Antibody Fv designs against an EthD family reductase

The target is an EthD family reductase from Actinomycetota, or possibly one domain of it: MDSFKAISCWSAPRPGEVEEFERHYWEVHVPLAAAIPGTVSLTLTRTDEGLEGAPPSYYRVAETVFESREALAAAMRTPQWAALRADAAVMHERFGVTLANGLGTPRPVELSAGG

The starting Fv, numbered sequentially along each chain, is: VH: EVQLVQSGAEVKKPGASVKVSCKASGYDLSSYIMYWVRQAPGQGLEWIGEILPQFDDKNFNEKFKSRATLTVDTSTSTAYLELSSLRSEDTAVYYCARDFIFDYWGQGTLVTVSS VL: DIQMTQSPSSLSASVGDRVTITCKASQNIENFLAWFQQKPGKAPKGLIRSATTLESGVPSRFSGSGSGTDFTLTISSLQPEDFATYYCQQYDDYPLTFGQGTKVEIK

Predicted structure:
Amino acid sequence: MDSFKAISCWSAPRPGEVEEFERHYWEVHVPLAAAIPGTVSLTLTRTDEGLEGAPPSYYRVAETVFESREALAAAMRTPQWAALRADAAVMHERFGVTLANGLGTPRPVELSAGG
Amino acid sequence: EVQLVQSGAEVKKPGASVKVSCKASGYDLSSYIMYWVRQAPGQGLEWIGEILPQFDDKNFNEKFKSRATLTVDTSTSTAYLELSSLRSEDTAVYYCARDFIFDYWGQGTLVTVSS
Amino acid sequence: DIQMTQSPSSLSASVGDRVTITCKASQNIENFLAWFQQKPGKAPKGLIRSATTLESGVPSRFSGSGSGTDFTLTISSLQPEDFATYYCQQYDDYPLTFGQGTKVEIK
């Protein structure tokens, strides 16, 4: 089946604001994201560490899957999407975070080492 | 620092066409819905239509659907509204706006249709 | 189409007055309602989204209430800069539609 993924990466909030950011994220932002029509799945990750001793490149990552590129476009025309986008602006203003987005087609790969 | 700057006033004769430009700066034009609204003298606001540039996805008020064309030139970060078969009742100020939550508006373009 | 009806169409008020403007939708639009302020010769400015949420930078004397079909914009203590025309707008369903406007004039 064709699927289409949006990957949203948040930068870290200002020092000392992590607890307030996490409260807002889970109480306000995530419910708005979860209400988007046509969402097949939504996965949230907080990156606490980077590879090989590096600091993590992002702080909060959301992966949202839709049935198709057209399903994402339809979702973006909904008032739920407008509410989500408005809250993203609130997060930027309140916590100094920035958002980077990427869209693409996920491609599963058969694993050879675990079977 | 988000700005929407529109083209200057136009005077047109009935039956002509007008093309209003809306140059965006401070954000990625392709990622947001561009919204077009007009306001006849002494009247309220009327939604013309919208375009989501990344998907070339458009919605129109059926009143304008046969006469309105919405386009975007991503190389110049400029959105366009073209309205054909102009009549005197099309005399109005035409606005572009980013997203239907209306967080940023252009300054307006007066289009006068008179013989 | 969803029709949006504002009341009153105009009002006269003095600085310091409490001003209430109502907006009625022809069908249930949940909380998908915005309020805008427009001064002469200027583009509209967003005040409230989602019926009750103030936009960034909007003074706290503005508040919105209601859901479903009946909505209210309140200015608790009118200031000189608040003399303007106010519009409600629904974004529940296409076509997007505005109320006819409420002009707030100096008394």

All structures and binding effects described here come from computation, and none has been measured.

The first mutant carries heavy-chain I101T, in CDR-H3, and is predicted to be deleterious relative to the starting design. I101 rests against A82 in a target helix, while the mutant cannot be placed on the target with confidence. Threonine is smaller and more polar than isoleucine, so in this setting it may be a poorer partner for the alanine methyl group. The starting design remains the running best.

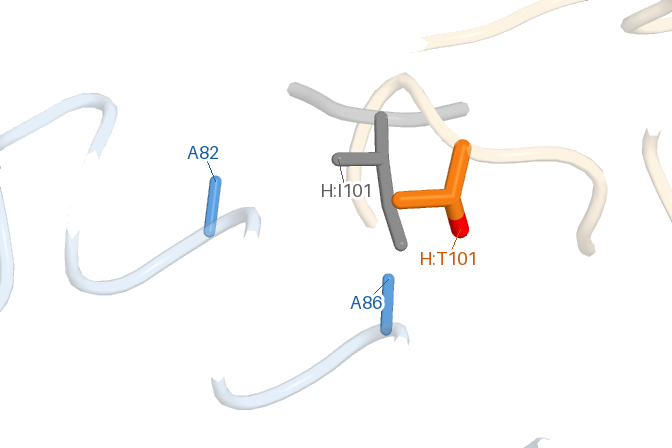
Heavy-chain I101T near target A82 and A86, overlaid on the earlier pose, with the old side chain in gray, the new one in orange and target residues in blue. Throughout, dashed lines are the polar contacts of just the one model drawn; the text follows the consensus of the predictions, so the two can differ.

With light-chain Y94S, in CDR-L3, computed binding goes down. Y94 forms a hydrogen bond to the backbone of target R77, and the serine mutant has no reliable binding mode. Serine keeps a hydroxyl but holds it much closer to the main chain, probably too far away to make the same bond. Y94 stays.

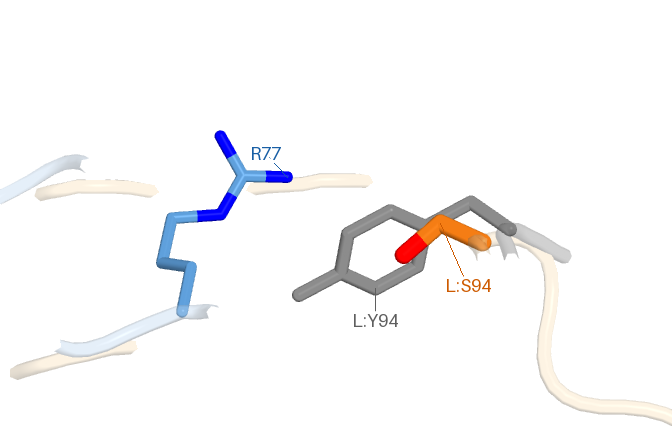
Light-chain Y94S beside target R77.

Heavy-chain F100I, in CDR-H3, outperforms the running best in silico. Isoleucine contacts target A82 just as phenylalanine does, and the differences appear elsewhere. Heavy-chain E50 now lies against target R77 and forms a salt bridge with it. Heavy-chain D57 gives up its packing against R77 but keeps its own salt bridge, and light-chain S56 loses a hydrogen bond to target E93. The smaller side chain may let the Fv settle with E50 closer to the arginine. F100I is carried forward.

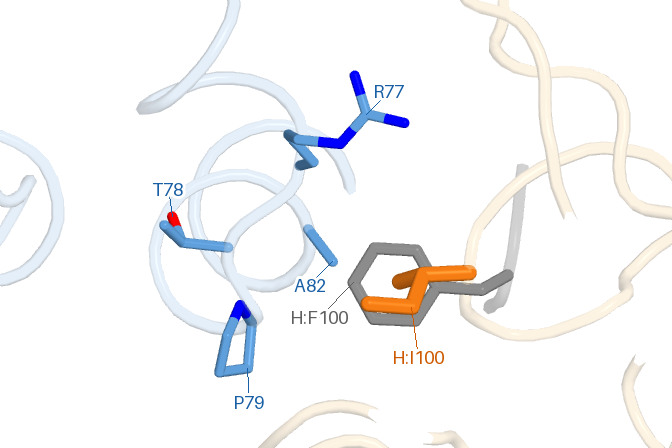
Heavy-chain F100I with target R77, T78, P79 and A82.

Heavy-chain I33T, in CDR-H1, is predicted to be neutral. I33 leans on target R77, whereas threonine makes no consistent contact with the target, and light-chain Y94 also stops packing against R77. These nonpolar contacts seem to add little here, perhaps because the salt bridges already hold the arginine. The running best keeps I33.

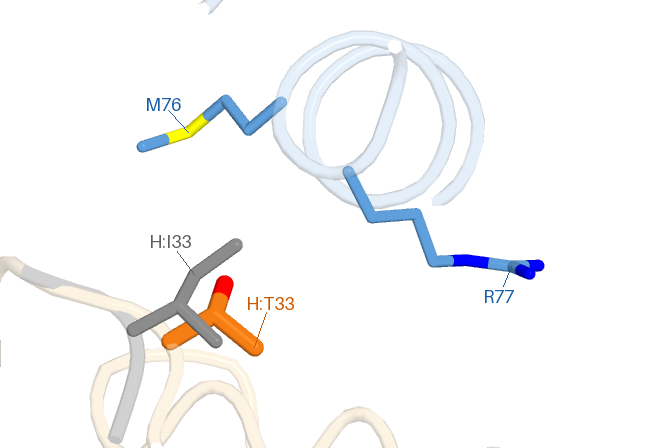
Heavy-chain I33T next to target M76 and R77.

The mutant with heavy-chain D57A, in CDR-H2, scores far below the running best. D57 touches target A73 and pairs with the positive charge of R77, and with alanine the predicted complex becomes uncertain. Alanine has neither the charge nor the reach of aspartate, which suggests that this version of the Fv relies on the salt bridge. The edit is set aside.

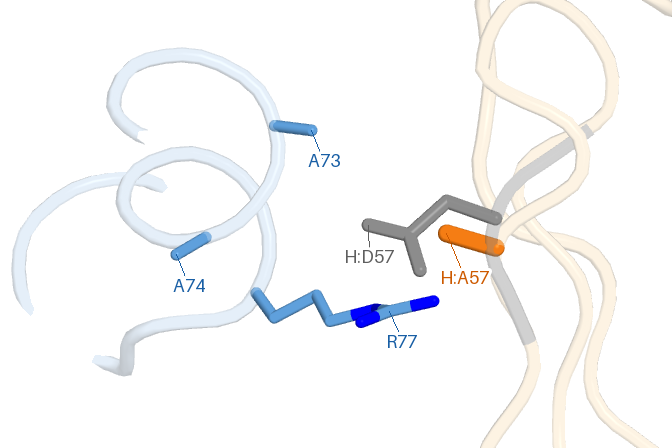
Heavy-chain D57A with target A73, A74 and R77.

Heavy-chain F55Q and light-chain F32V together send computed binding sharply down. F55, in CDR-H2, covers a patch of target helix formed by R69, L72, A73 and M76, and light-chain F32, in CDR-L1, lies against target P79. No convincing complex emerges for the mutant. Glutamine is a polar substitute on a largely nonpolar patch, and valine offers the proline much less surface than an aromatic ring does. Either edit could be responsible, and neither is kept.

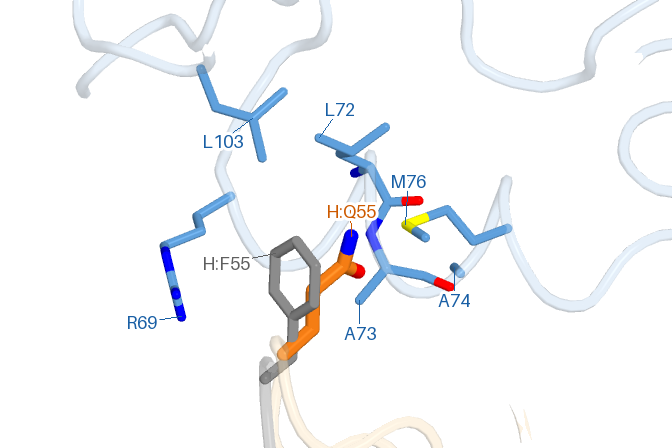
Heavy-chain F55Q, overlaid on the earlier pose, with target R69, L72, A73, A74, M76 and L103.

Light-chain I29V, in CDR-L1, scores about level with the running best. Neither isoleucine nor valine makes a lasting contact with the target, so little effect is expected from removing a methyl group. The backbone hydrogen bond between heavy-chain Q54 and target R69 disappears without an evident cost, suggesting that it is dispensable. I29 is retained.

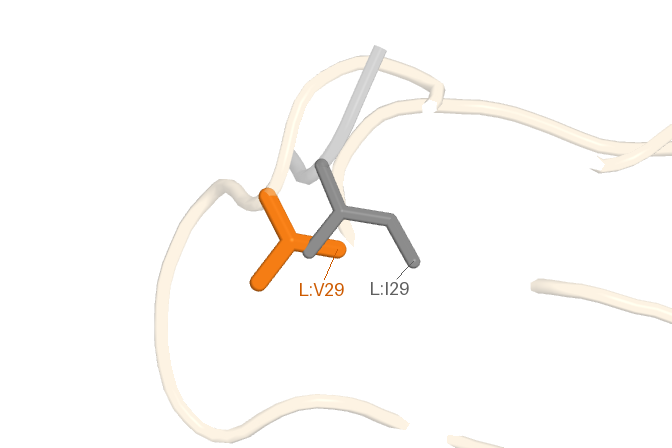
Light-chain I29V, with no target residue near enough to be drawn.

A mutant combining heavy-chain I33Y and L52W with light-chain Y94D underperforms badly in silico. In the running best, I33 touches target R77, L52 in CDR-H2 sits against A73 and M76, and Y94 both contacts R77 and bonds to its backbone. The mutant's position on the target is unresolved. The larger rings may crowd the helix, and aspartate, although opposite in charge to the arginine, is probably too short to stand in for tyrosine. The effects cannot be separated, and all three edits are dropped.

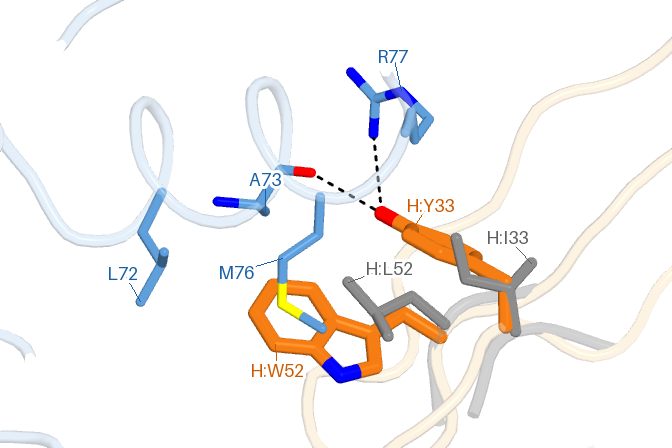
Heavy-chain L52W and I33Y with target L72, A73, M76 and R77.

Pairing heavy-chain L52F with heavy-chain I100S is predicted to be strongly deleterious. L52 meets target A73 and M76 and I100 meets A82, but the mutant gives no trustworthy arrangement to compare with. A rigid ring may fit poorly in the space that leucine fills, and serine takes away most of the nonpolar surface at position 100. Which matters more is unknown, and the running best is unchanged.

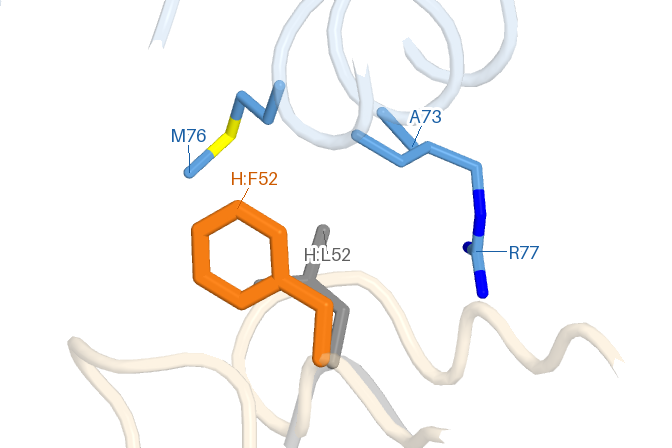
Heavy-chain L52F, overlaid on the earlier pose, with target A73, M76 and R77.

Heavy-chain D57L lowers computed binding by a wide margin. Where aspartate contacts target A73 and forms a salt bridge to R77, leucine leaves the docking in doubt. Leucine is roughly the shape of aspartate but has no charge, so restoring bulk does not rescue the loss seen with alanine. This points to the carboxylate as the useful feature in this background, and D57 stays.

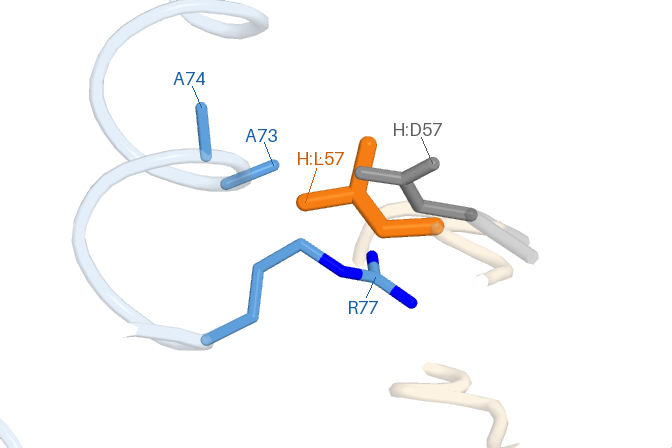
Heavy-chain D57L, overlaid on the earlier pose, with target A73, A74 and R77.

Heavy-chain D57N with light-chain F32L scores well below the running best. The edits alter the residues facing target R77 and P79, respectively, and no dependable complex is predicted. Asparagine can form hydrogen bonds but not a salt bridge, while leucine is nonpolar but lacks a flat face to lay against proline. The result fits the earlier losses involving these positions without isolating either edit, and both are discarded.

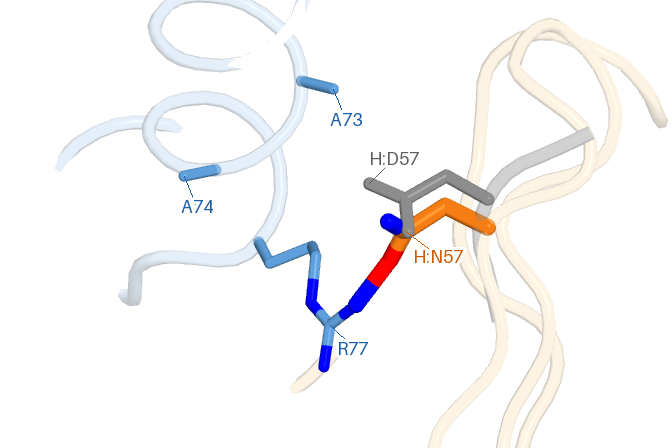
Heavy-chain D57N with target A73, A74 and R77.

For heavy-chain F55Y, D57Q and I100W together, computed binding falls steeply. The original residues contact the target patch around L72 and M76, the charge of R77 and the methyl of A82, respectively, and the mutant cannot be docked with any certainty. It adds a hydroxyl at the nonpolar patch, removes the charge at position 57 and puts a very large ring where a smaller residue has been favored. Any of these could contribute, and none is carried forward.

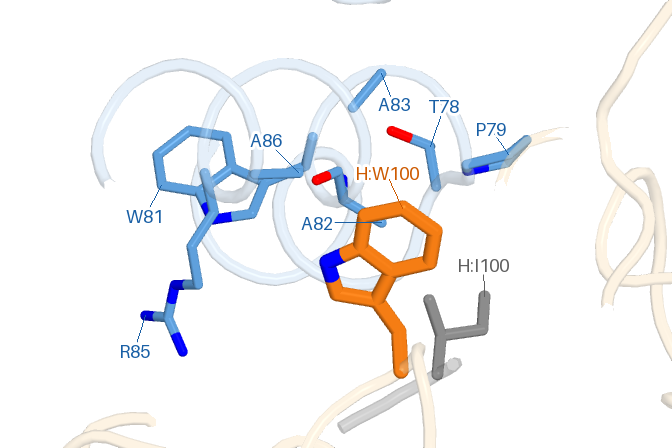
Heavy-chain I100W, overlaid on the earlier pose, with target T78, P79, W81, A82, A83, R85 and A86.

The combination of heavy-chain I33T and I101T with light-chain F32W is predicted to be beneficial. Light-chain F32 reaches only target P79, whereas tryptophan extends along the start of that helix to Q80 and A83 as well. Heavy-chain T33 gives up the contact with R77 and just grazes M76. T101 brushes A82, which I101 no longer contacts steadily in the running best, and heavy-chain I100 gains a contact with the target loop residue T78.

On their own, I33T is neutral in the predictions and I101T is deleterious, although the latter result comes from the starting design. The broader tryptophan ring is therefore a plausible source of the gain, but no mutant tests it alone. All three edits enter the running best.

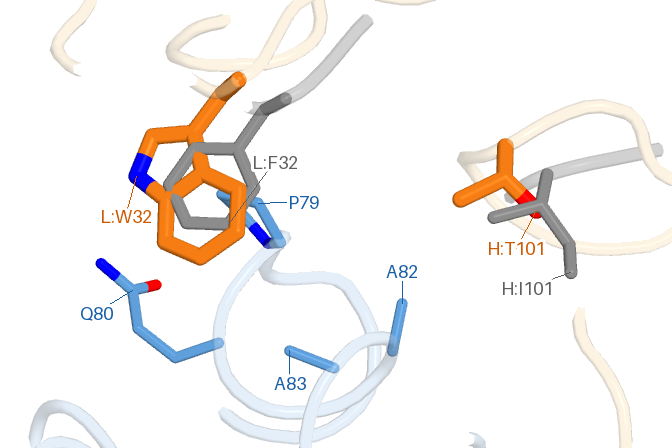
Light-chain F32W and heavy-chain I101T with target P79, Q80, A82 and A83.

Heavy-chain Y32Q with light-chain R49Y scores far below the running best. Glutamine, in CDR-H1, still touches target R85 as tyrosine does, and the framework tyrosine at light-chain position 49 sits more firmly against target A86 than arginine does. Heavy-chain D99 gains a salt bridge to R85, while heavy-chain S31 loses its backbone hydrogen bond to that residue. The contacts alone do not explain so large a drop. Losing the hydrogen bond, or an aromatic face beside the arginine, may matter, but R49Y could also be responsible. Neither edit is kept.

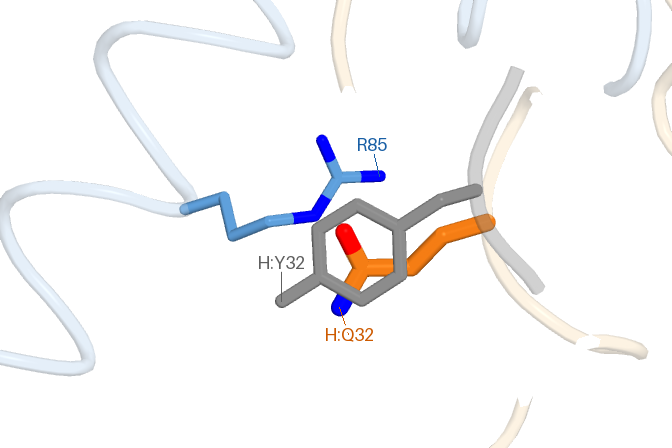
Heavy-chain Y32Q beside target R85.

With heavy-chain Y32W and D57A, computed binding goes up. Tryptophan keeps the contact with target R85 and offers a wider aromatic surface, which generally suits arginine. Alanine loses the salt bridge to R77 and only skims that residue and A73, while heavy-chain L52 gains a contact with R77.

D57A alone is strongly deleterious in the earlier prediction, so the need for this aspartate appears to depend on the rest of the Fv. The tryptophans now present in both chains may anchor the complex well enough to make it expendable, though the contribution of each edit is not isolated. Both edits are carried forward.

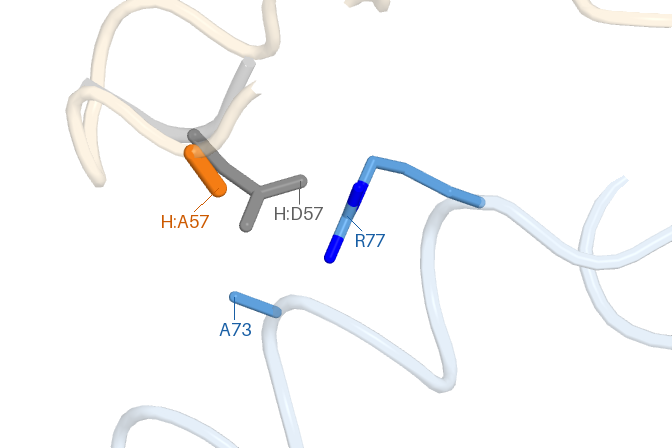
Heavy-chain D57A with target A73 and R77.

Heavy-chain L29F, in CDR-H1, outperforms the running best in silico. Neither side chain has a persistent contact with the target, so the interface gives no direct explanation. This position usually points into the antibody domain, where phenylalanine is common, and the ring may steady the loop that presents S31 and W32 to target R85. The mutant becomes the running best.

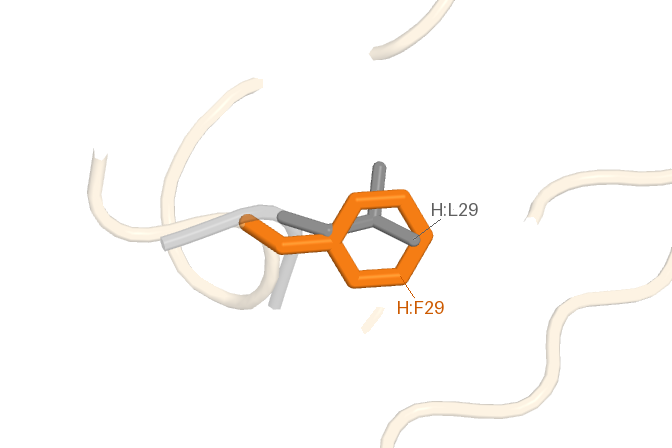
Heavy-chain L29F, with no target residue within drawing range.

Heavy-chain S31T, F55Y and D99Y together are predicted to be highly deleterious. S31 makes the backbone hydrogen bond to target R85, F55 covers the patch around L72 and M76, and D99 in CDR-H3 lightly touches A82. The mutant has no well-defined placement on the target. Added bulk at positions 31 and 99 could disturb the loops near R85, and the tyrosine hydroxyl may suit the nonpolar patch poorly. F55Y has only been tried alongside other edits, so its own effect remains uncertain. None of these edits is retained.

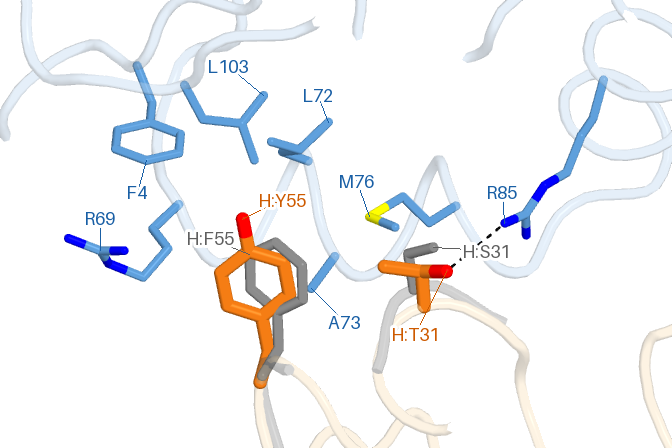
Heavy-chain F55Y and S31T with target F4, R69, L72, A73, M76, R85 and L103.

The best design overall carries heavy-chain L29F, Y32W, I33T, D57A, F100I and I101T, together with light-chain F32W. It scores far above the starting design, and its interface is predicted with confidence.

Its sequence is: VH: EVQLVQSGAEVKKPGASVKVSCKASGYDFSSWTMYWVRQAPGQGLEWIGEILPQFDAKNFNEKFKSRATLTVDTSTSTAYLELSSLRSEDTAVYYCARDITFDYWGQGTLVTVSS VL: DIQMTQSPSSLSASVGDRVTITCKASQNIENWLAWFQQKPGKAPKGLIRSATTLESGVPSRFSGSGSGTDFTLTISSLQPEDFATYYCQQYDDYPLTFGQGTKVEIK

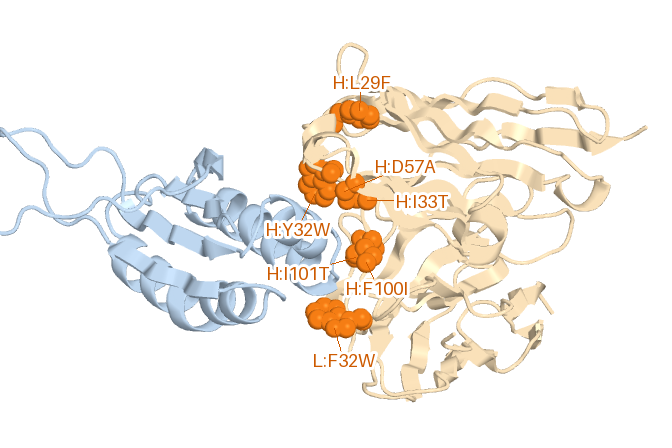
The whole final complex, with the target in pale blue, the Fv in pale orange and side chains that differ from the start as orange spheres.

The predictions favor a binder that spans two target helices and the T78 link between them. On the first helix, heavy-chain F55 covers R69, L72, A73 and M76, with heavy-chain L52 beside it against A73, M76 and R77. Phenylalanine and leucine are the safest choices here, since every mutant with a more polar residue at 55 or a bulkier one at 52 scores far lower, although all of them carry other edits.

Target R77 appears to want an acidic partner and a hydrogen bond to its backbone. Heavy-chain E50 supplies the charge, heavy-chain T33 lies alongside, and light-chain Y94 makes the backbone bond, a role for which serine seems too short. Heavy-chain D57 is best removed with caution, because its loss is tolerated only in a mutant with tryptophan at position 32 of both chains.

Along the second helix, the predictions favor broad aromatic faces: light-chain W32 across P79, Q80 and A83, light-chain Y91 against P79, and heavy-chain W32 against R85, with the backbone hydrogen bond from heavy-chain S31 preserved. Heavy-chain position 100, which contacts T78 and P79 in the final model, does better with a compact nonpolar isoleucine than with phenylalanine, and heavy-chain F29 helps without touching the target. The changes to avoid, on this computed evidence, are shrinking the aromatic residues at position 32 of either chain, adding bulk at heavy-chain positions 52 and 100, and assuming that an edit behaves the same way once its neighbors have changed.